# Side-chain recognition between a nanobody and a bacterial aldolase

The starting design is a 122-residue nanobody modelled against a putative bacterial 4-hydroxy-4-methyl-2-oxoglutarate aldolase.

Target sequence: MFVVNDMPAQIDGRIVTELEQTCVSTLGHLRDHGFALGLQANKRPLKFVGTAVTVRIPHLDSTAVHMAVDMLRPGDVLVVDQSGDRQRSCFGGLVSYTAKARGAVGAVIDGSINDHDETLAYDFPVISRGFSPLTTRIGGIEGAINVPVTIAGAVVHPGDVVFADSDGAAFLTPEEAVGLGALLKSKEDAEIPARDSISAGGSLAEFSGAASHRP

Starting nanobody: QVQLQESGGGLVQPGGSLRLSCAASGFSISNYQMYWVRQAPGEGREWVSVIDPEGTGTYYADSVKGRFTIARDNVKNTLYLLMDSLKSDDTAVYYCAALNFFLPRSESEFHWGQGTQVTVSS

The predicted pose of the binder on its target:
Amino acid sequence: MFVVNDMPAQIDGRIVTELEQTCVSTLGHLRDHGFALGLQANKRPLKFVGTAVTVRIPHLDSTAVHMAVDMLRPGDVLVVDQSGDRQRSCFGGLVSYTAKARGAVGAVIDGSINDHDETLAYDFPVISRGFSPLTTRIGGIEGAINVPVTIAGAVVHPGDVVFADSDGAAFLTPEEAVGLGALLKSKEDAEIPARDSISAGGSLAEFSGAASHRP
Amino acid sequence: QVQLQESGGGLVQPGGSLRLSCAASGFSISNYQMYWVRQAPGEGREWVSVIDPEGTGTYYADSVKGRFTIARDNVKNTLYLLMDSLKSDDTAVYYCAALNFFLPRSESEFHWGQGTQVTVSS
Repeated sequence: MFVVNDMPAQIDGRIVTELEQTCVSTLGHLRDHGFALGLQANKRPLKFVGTAVTVRIPHLDSTAVHMAVDMLRPGDVLVVDQSGDRQRSCFGGLVSYTAKARGAVGAVIDGSINDHDETLAYDFPVISRGFSPLTTRIGGIEGAINVPVTIAGAVVHPGDVVFADSDGAAFLTPEEAVGLGALLKSKEDAEIPARDSISAGGSLAEFSGAASHRP
Repeated sequence: QVQLQESGGGLVQPGGSLRLSCAASGFSISNYQMYWVRQAPGEGREWVSVIDPEGTGTYYADSVKGRFTIARDNVKNTLYLLMDSLKSDDTAVYYCAALNFFLPRSESEFHWGQGTQVTVSS
């Protein structure tokens, strides 16, 4: 049985432009949730920000992944929940080629991927559990498109902001993301004088406030 | 009872200045990301400015950059918007909003104020 919900509204381009200038780990200083943990980038450097298009598949059947990639729009990010299977690959060379052709800016796969050399040649960024030659197949059994999913410990809804770089991926509601890139950039820019101070012999612990906790 | 209450709106001439205040009661703003949002008649909401809990990170919409300043006083539990060089396009109802950015999605929602009218006209 297949569930195919409407495509979500895409996130505002200003959110994309502003977050692209910042690091996902800077967000990690501000909150403890919404991060996909234990996933890895297929290439470095990696950066993408876009609108989540979510897919849930059974572990052996990638039929819904193939359906979803045909629906992608410029600026979308494919987000796949493989229902707890960490070993089979549901995202390979033709899937990545199609996603790029549709204008998707990346993918986050809670599962494995294949055709690493081919996907690198396309310069298509993917965050996943890793690589596996043991594939899923087109079984026509079941799947869901644009439903809430779980990705490596994070709940992701269709239309959420996907914020990804070489360190990993985070997910935000569109409302949370308003102005967030500028706030993160401001915090990152505050570190520029600290680097000069440290080069001159200054203390990291004094800069960070860690020194105030010294016995 | 959680409440945000805006004040300081009014009628002002183009080029004038206003200071909006937002007093919070029933909760402490110290752990909240704080927002100013405005809505002109017949238009959608525009996110004007944001300030993080520590007051070190700020955001301004392009339409107000260089003219508006967001500030917070966590001791007085109050948010401010200092508006300079006001234009007729700044006419709107201005709302204060708060979001606890550290809470999980299922426990986090915006607290909204009632709004204060700012009118810029000759």

Numbering is sequential along each chain and follows no antibody scheme. The binder's CDR2 lies along the target helix bearing Ala182 and Lys187, while framework residue Trp47 rests against target Val178. CDR3 reaches across to target Leu30, His33 and Asp160. All structures and binding outcomes here are computational estimates, and none has been measured.

## 1. R105F and S106T

Combining R105F and S106T in CDR3 gives a variant that ranks lower than the start, which remains the incumbent, or best design so far. Binder Arg105 lies against target His157 and forms a salt bridge with Asp160, while binder Ser106 has no consistent partner. The variant cannot be placed reliably. Losing the charge pair is a plausible cause, although the changes are not separated.

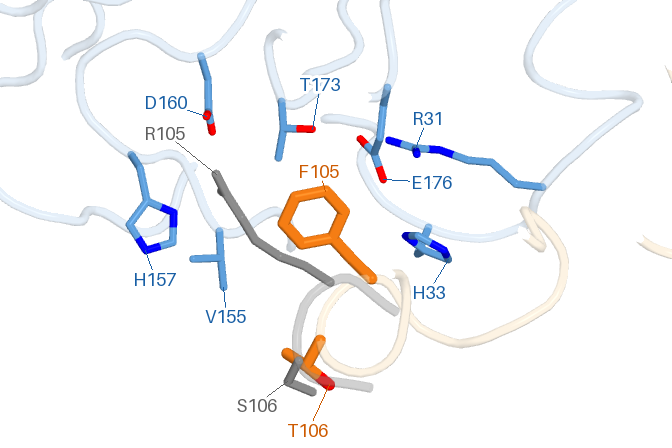
R105F and S106T near target His157 and Asp160, with old side chains gray, new ones orange and target residues blue. These views use one predicted model apiece and draw its polar contacts as dashes; the text goes by what most predictions agree on, which may be fewer bonds.

## 2. D52E and F101M

With D52E in CDR2 and F101M in CDR3, the design ranks lower. Binder Asp52 pairs with target Lys187, and binder Phe101 nestles against target Leu30, Glu176 and Leu180. The replacements preserve charge and hydrophobicity, yet no dependable pose emerges, suggesting that length or shape matters at one or both positions.

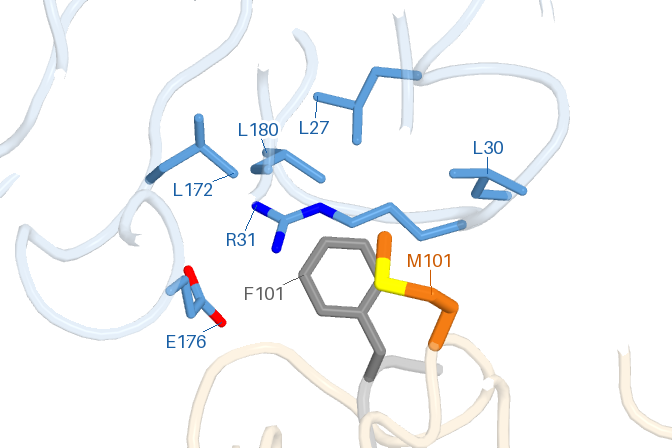
F101M among target Leu27, Leu30, Glu176 and Leu180.

## 3. Y59N

Y59N ranks lower than the incumbent. In CDR2, Tyr59 covers target Gly179 and Ala182, small residues that let a flat ring approach closely. Asparagine probably cannot cover the same surface, though its own contacts are uncertain.

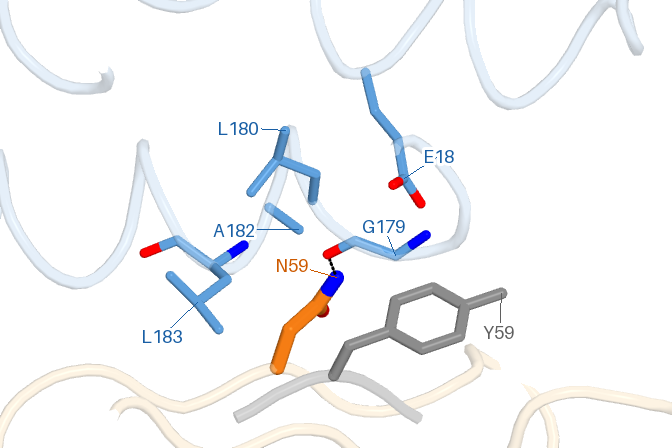
Y59N beside target Gly179, Ala182 and Leu183.

## 4. Q33L

The CDR1 change Q33L ranks higher and is carried forward. Both side chains only graze target Leu183. Nearby, binder Pro104 gains packing against target His33, while binder Leu103 loses its backbone hydrogen bond to that histidine. Leucine may suit a nonpolar neighbour better, but the contacts do not clearly explain the gain.

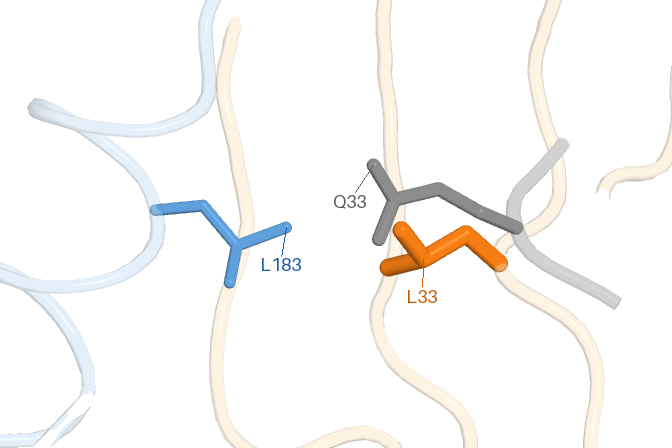
Q33L beside target Leu183.

## 5. I51L and P53R

Together, I51L and P53R in CDR2 rank far lower than the new incumbent. Binder Ile51 and Pro53 merely brush target Leu183 and Leu30, respectively, and the variant has no trustworthy placement. Such light contacts explain little; exchanging a rigid proline for a long, charged residue may disturb the loop.

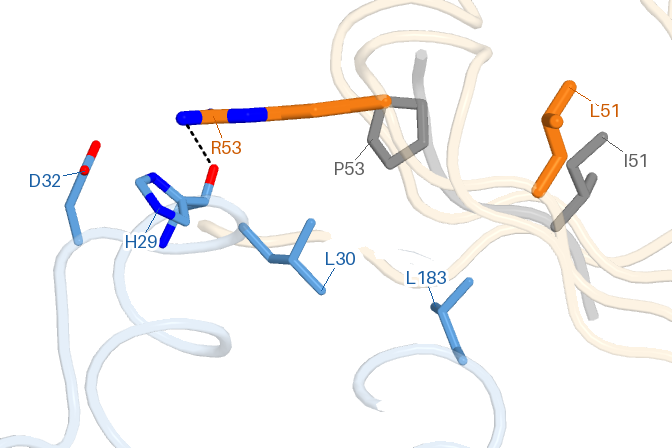
I51L and P53R with target His29, Leu30, Asp32 and Leu183.

## 6. Y35N

The variant carrying Y35N ranks far lower. Tyr35, in CDR1, has only marginal contact with target Glu176, yet its replacement leaves the binding mode unresolved. The ring may support neighbouring binder loops, a role that target contacts would not reveal.

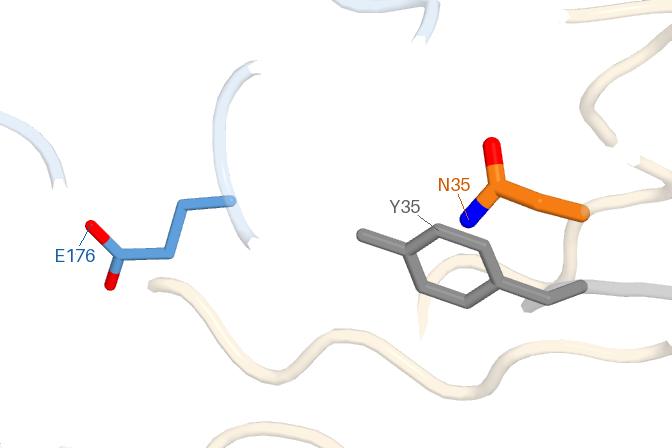
Y35N near target Glu176.

## 7. D52L and F101V

Pairing D52L with F101V ranks far lower. In the incumbent, Asp52 meets target Leu183 and bridges to Lys187, while binder Phe101 fits among target Leu27, Leu30, Arg31, Glu176 and Leu180. Leucine removes the charge and valine has less reach than the ring. Either could explain why no convincing complex is predicted.

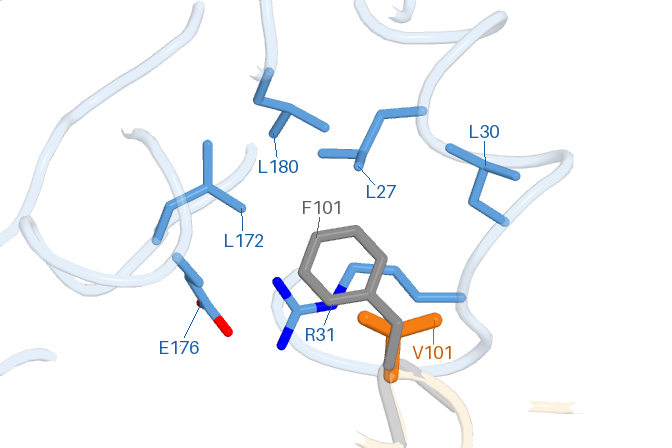
F101V, laid onto the earlier design's pose, among target Leu27, Leu30, Arg31 and Leu180.

## 8. I51N and L103D

I51N with L103D ranks about level with the incumbent and is not kept. Binder Asn51 skims target Leu183 as isoleucine does. In CDR3, Asp103 bonds to target His33 through its backbone, and binder Asp52 adds packing against target Lys187. Neither changed position appears to need a hydrophobic side chain, which casts suspicion on P53R in variant 5.

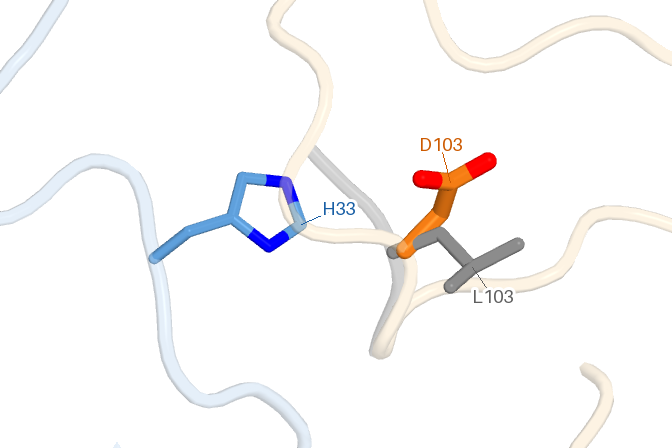
L103D beside target His33.

## 9. G57A and F110V

The design ranks lower with G57A in CDR2 and F110V in CDR3. Ala57 turns a light touch on target Leu183 into packing, but binder Val110 loses the ring's contact with target Glu175. Binder Val50 and Leu103 gain contacts, whereas binder Asp62 loses a salt bridge to target Arg14 and binder Phe101 leaves target Glu176. These scattered shifts suggest a less favorable seating, attributable to neither change alone.

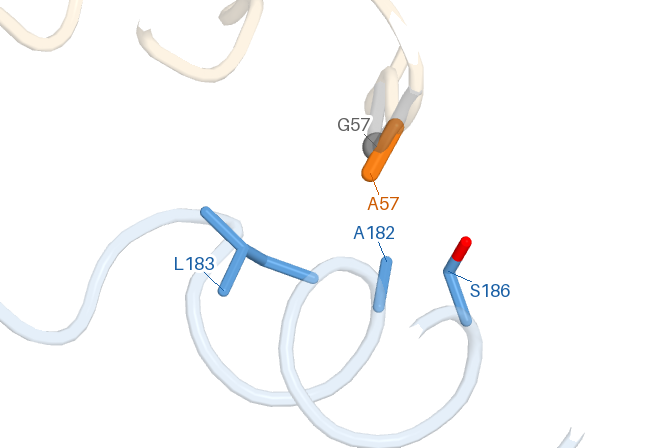
G57A near target Ala182, Leu183 and Ser186, with the old binder laid onto the new pose.

## 10. R105F

On its own, R105F ranks far lower. Phenylalanine could in principle lie against target His157, but it cannot replace arginine's salt bridge to target Asp160. No reliable pose results, suggesting that bulk alone is insufficient here.

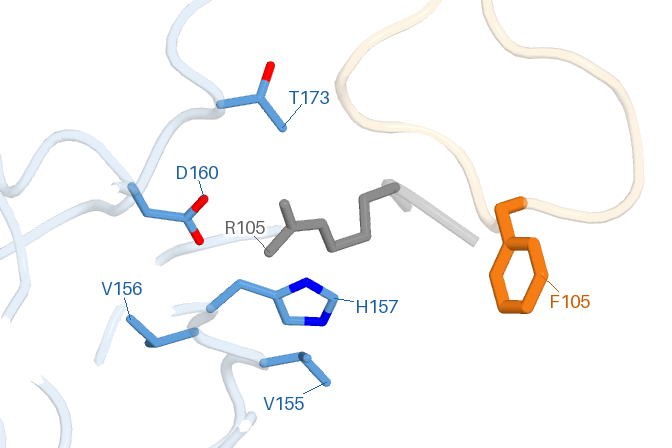
R105F, laid onto the earlier design's pose, near target Val155, His157 and Asp160.

## 11. Y59R

Y59R places the design far lower in rank. The tyrosine ring over target Gly179 and Ala182 gives way to a flexible, charged chain, and the nanobody's position becomes uncertain. Taken with Y59N, this points to a preference for a broad aromatic face.

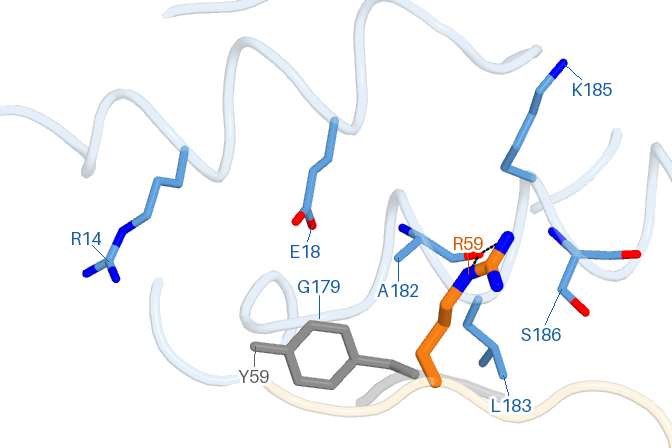
Y59R near target Arg14, Gly179, Ala182 and Lys185.

## 12. L33F and R105T

The combination of L33F and R105T ranks far lower. Binder Leu33 is only just within reach of target Leu183, whereas binder Arg105 engages target His157 and Asp160. The new contacts cannot be assigned with confidence. The missing salt bridge is the likelier cause, though crowding in CDR1 may contribute.

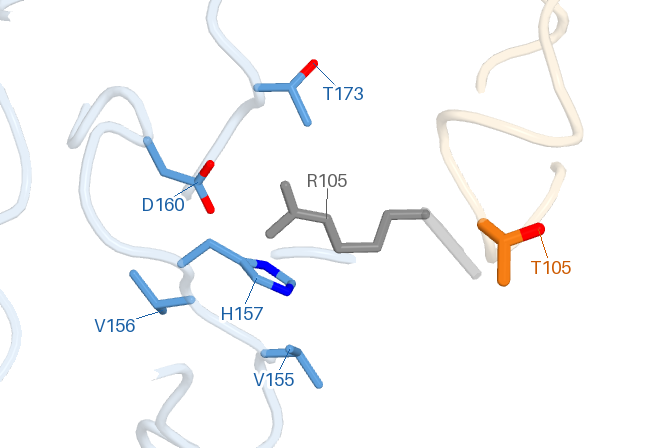
R105T near target Val155, His157 and Asp160.

## 13. G57K

With G57K, the variant ranks far lower. Binder Gly57 sits lightly against target Leu183, Ser186 and Lys187. Lysine would add bulk there and bring positive charge near the target's own lysine, either of which might explain the lack of a settled pose.

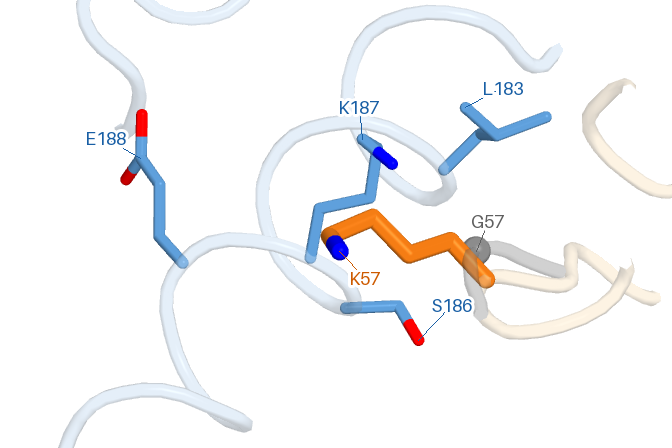
G57K, laid onto the earlier design's pose, beside target Leu183, Ser186 and Lys187.

## 14. R105N

R105N ranks far lower than the incumbent. Asparagine can form hydrogen bonds, but lacks the length and charge with which arginine passes target His157 to pair with Asp160. The complex is poorly defined, so polarity alone seems no substitute.

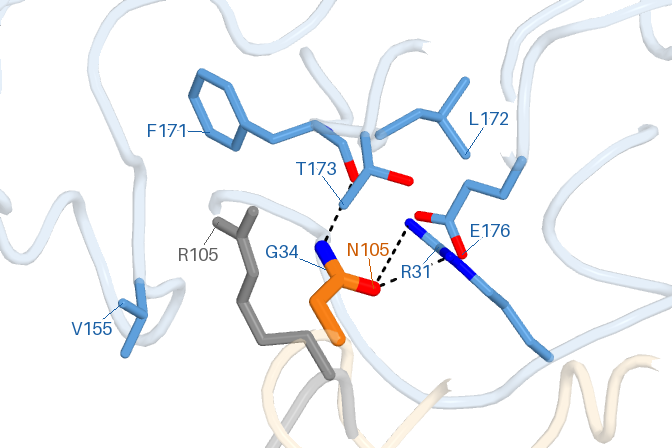
R105N with target Arg31, Val155, Thr173 and Glu176.

## 15. T58I and S108R

T58I in CDR2 and S108R in CDR3 together rank far higher, and both join Q33L in the incumbent. Where Thr58 only skims the target helix, Ile58 makes a backbone hydrogen bond to target Ser186. Where Ser108 has no steady partner, Arg108 forms a salt bridge with target Glu176, despite the like charge of target Arg31 nearby. Binder Arg105 also gains packing against target Val155. The new charge pair is an attractive explanation, but neither change is tested alone.

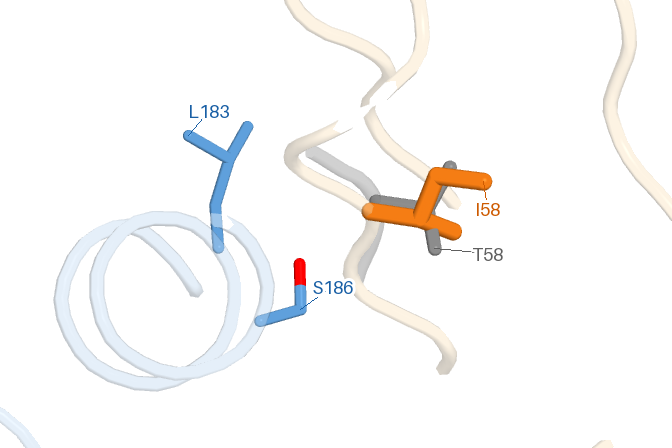
T58I beside target Leu183 and Ser186.

## 16. T56D and F102Q

The rank is essentially unchanged by T56D in CDR2 with F102Q in CDR3, and neither is retained. Asp56 keeps threonine's backbone bond to target Ser186 and turns a hydrogen bond with target Lys187 into a salt bridge. Binder Gln102 stays against target Arg31 but trades packing on Leu30 for hydrogen bonds to the target backbone at Leu30 and Asp32. Binder Trp47 loses contact with target Glu175. Polar gains may simply offset lost packing.

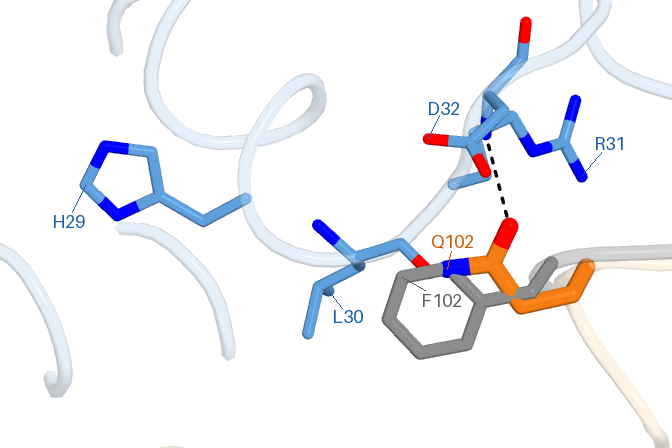
F102Q beside target His29, Leu30, Arg31 and Asp32.

## 17. R105T

Made alone, R105T ranks far lower. Arginine's packing against target Val155 and His157 and its bridge to Asp160 all disappear, leaving threonine in faint contact with target Arg31. As with phenylalanine and asparagine, the likely deficit is a positive charge on a long side chain.

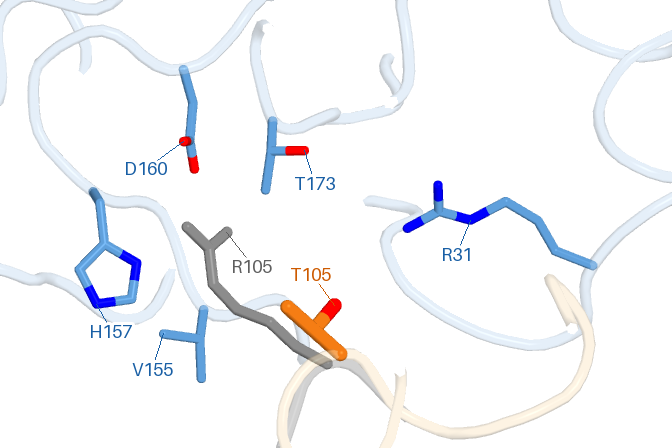
R105T with target Arg31, Val155, His157 and Asp160.

## 18. F102R

F102R ranks higher and is kept. Binder Phe102 rests against target Leu30 and Arg31. Arginine gives up the latter contact but retains Leu30, hydrogen-bonds to the backbone of target His29, and both packs against and forms a salt bridge with target Asp32. It seems to combine phenylalanine's nonpolar contact with glutamine's hydrogen bonding, while adding a complementary charge.

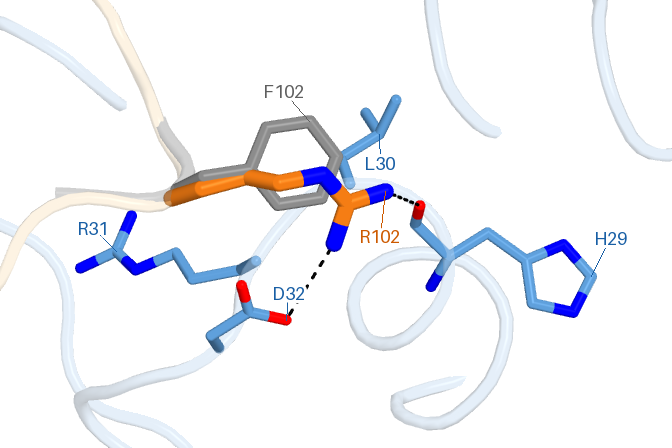
F102R beside target His29, Leu30, Arg31 and Asp32.

## What the target wants from a binder

The best design carries Q33L, T58I, F102R and S108R. It ranks far higher than the start, and its interface is predicted with confidence.

Final nanobody: QVQLQESGGGLVQPGGSLRLSCAASGFSISNYLMYWVRQAPGEGREWVSVIDPEGTGIYYADSVKGRFTIARDNVKNTLYLLMDSLKSDDTAVYYCAALNFRLPRSEREFHWGQGTQVTVSS

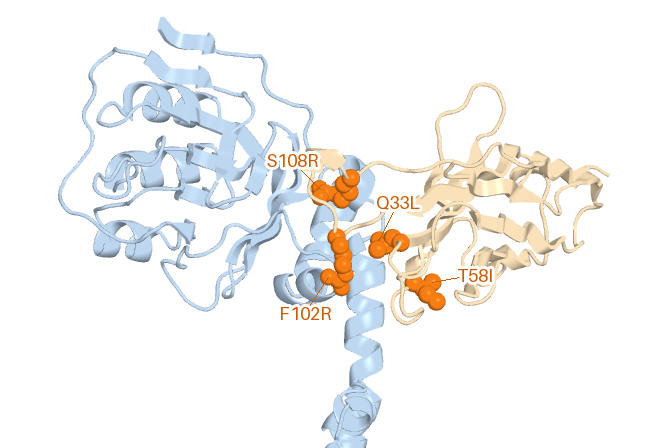
The whole final complex, with the target pale blue, the binder pale orange and side chains that differ from the start as orange spheres.

The predictions favor opposite charges on the two main binding loops. In CDR3, arginines at 102, 105 and 108 meet target Asp32, Asp160 and Glu176, respectively. The evidence is strongest at 105, while Arg108 shares its credit with Ile58. In CDR2, acidic Asp52 and Glu54 face target Lys187, and the binder backbone at 56 and 58 bonds to target Ser186.

Aromatic rings supply much of the modelled packing: binder Tyr59 over target Gly179 and Ala182, binder Phe101 among the target's leucines, and binder Trp47 and Phe110 against target Glu175. Of these, only Tyr59 is tested in isolation. Leucine is favored over glutamine at binder position 33, while 51 and 103 appear tolerant.

The predictions argue against replacing the binder's Arg105, removing its rings at 35 or 59, or putting a large positive residue at 57. Paired changes suggest similar caution at binder Asp52, Pro53, Phe101 and Phe110.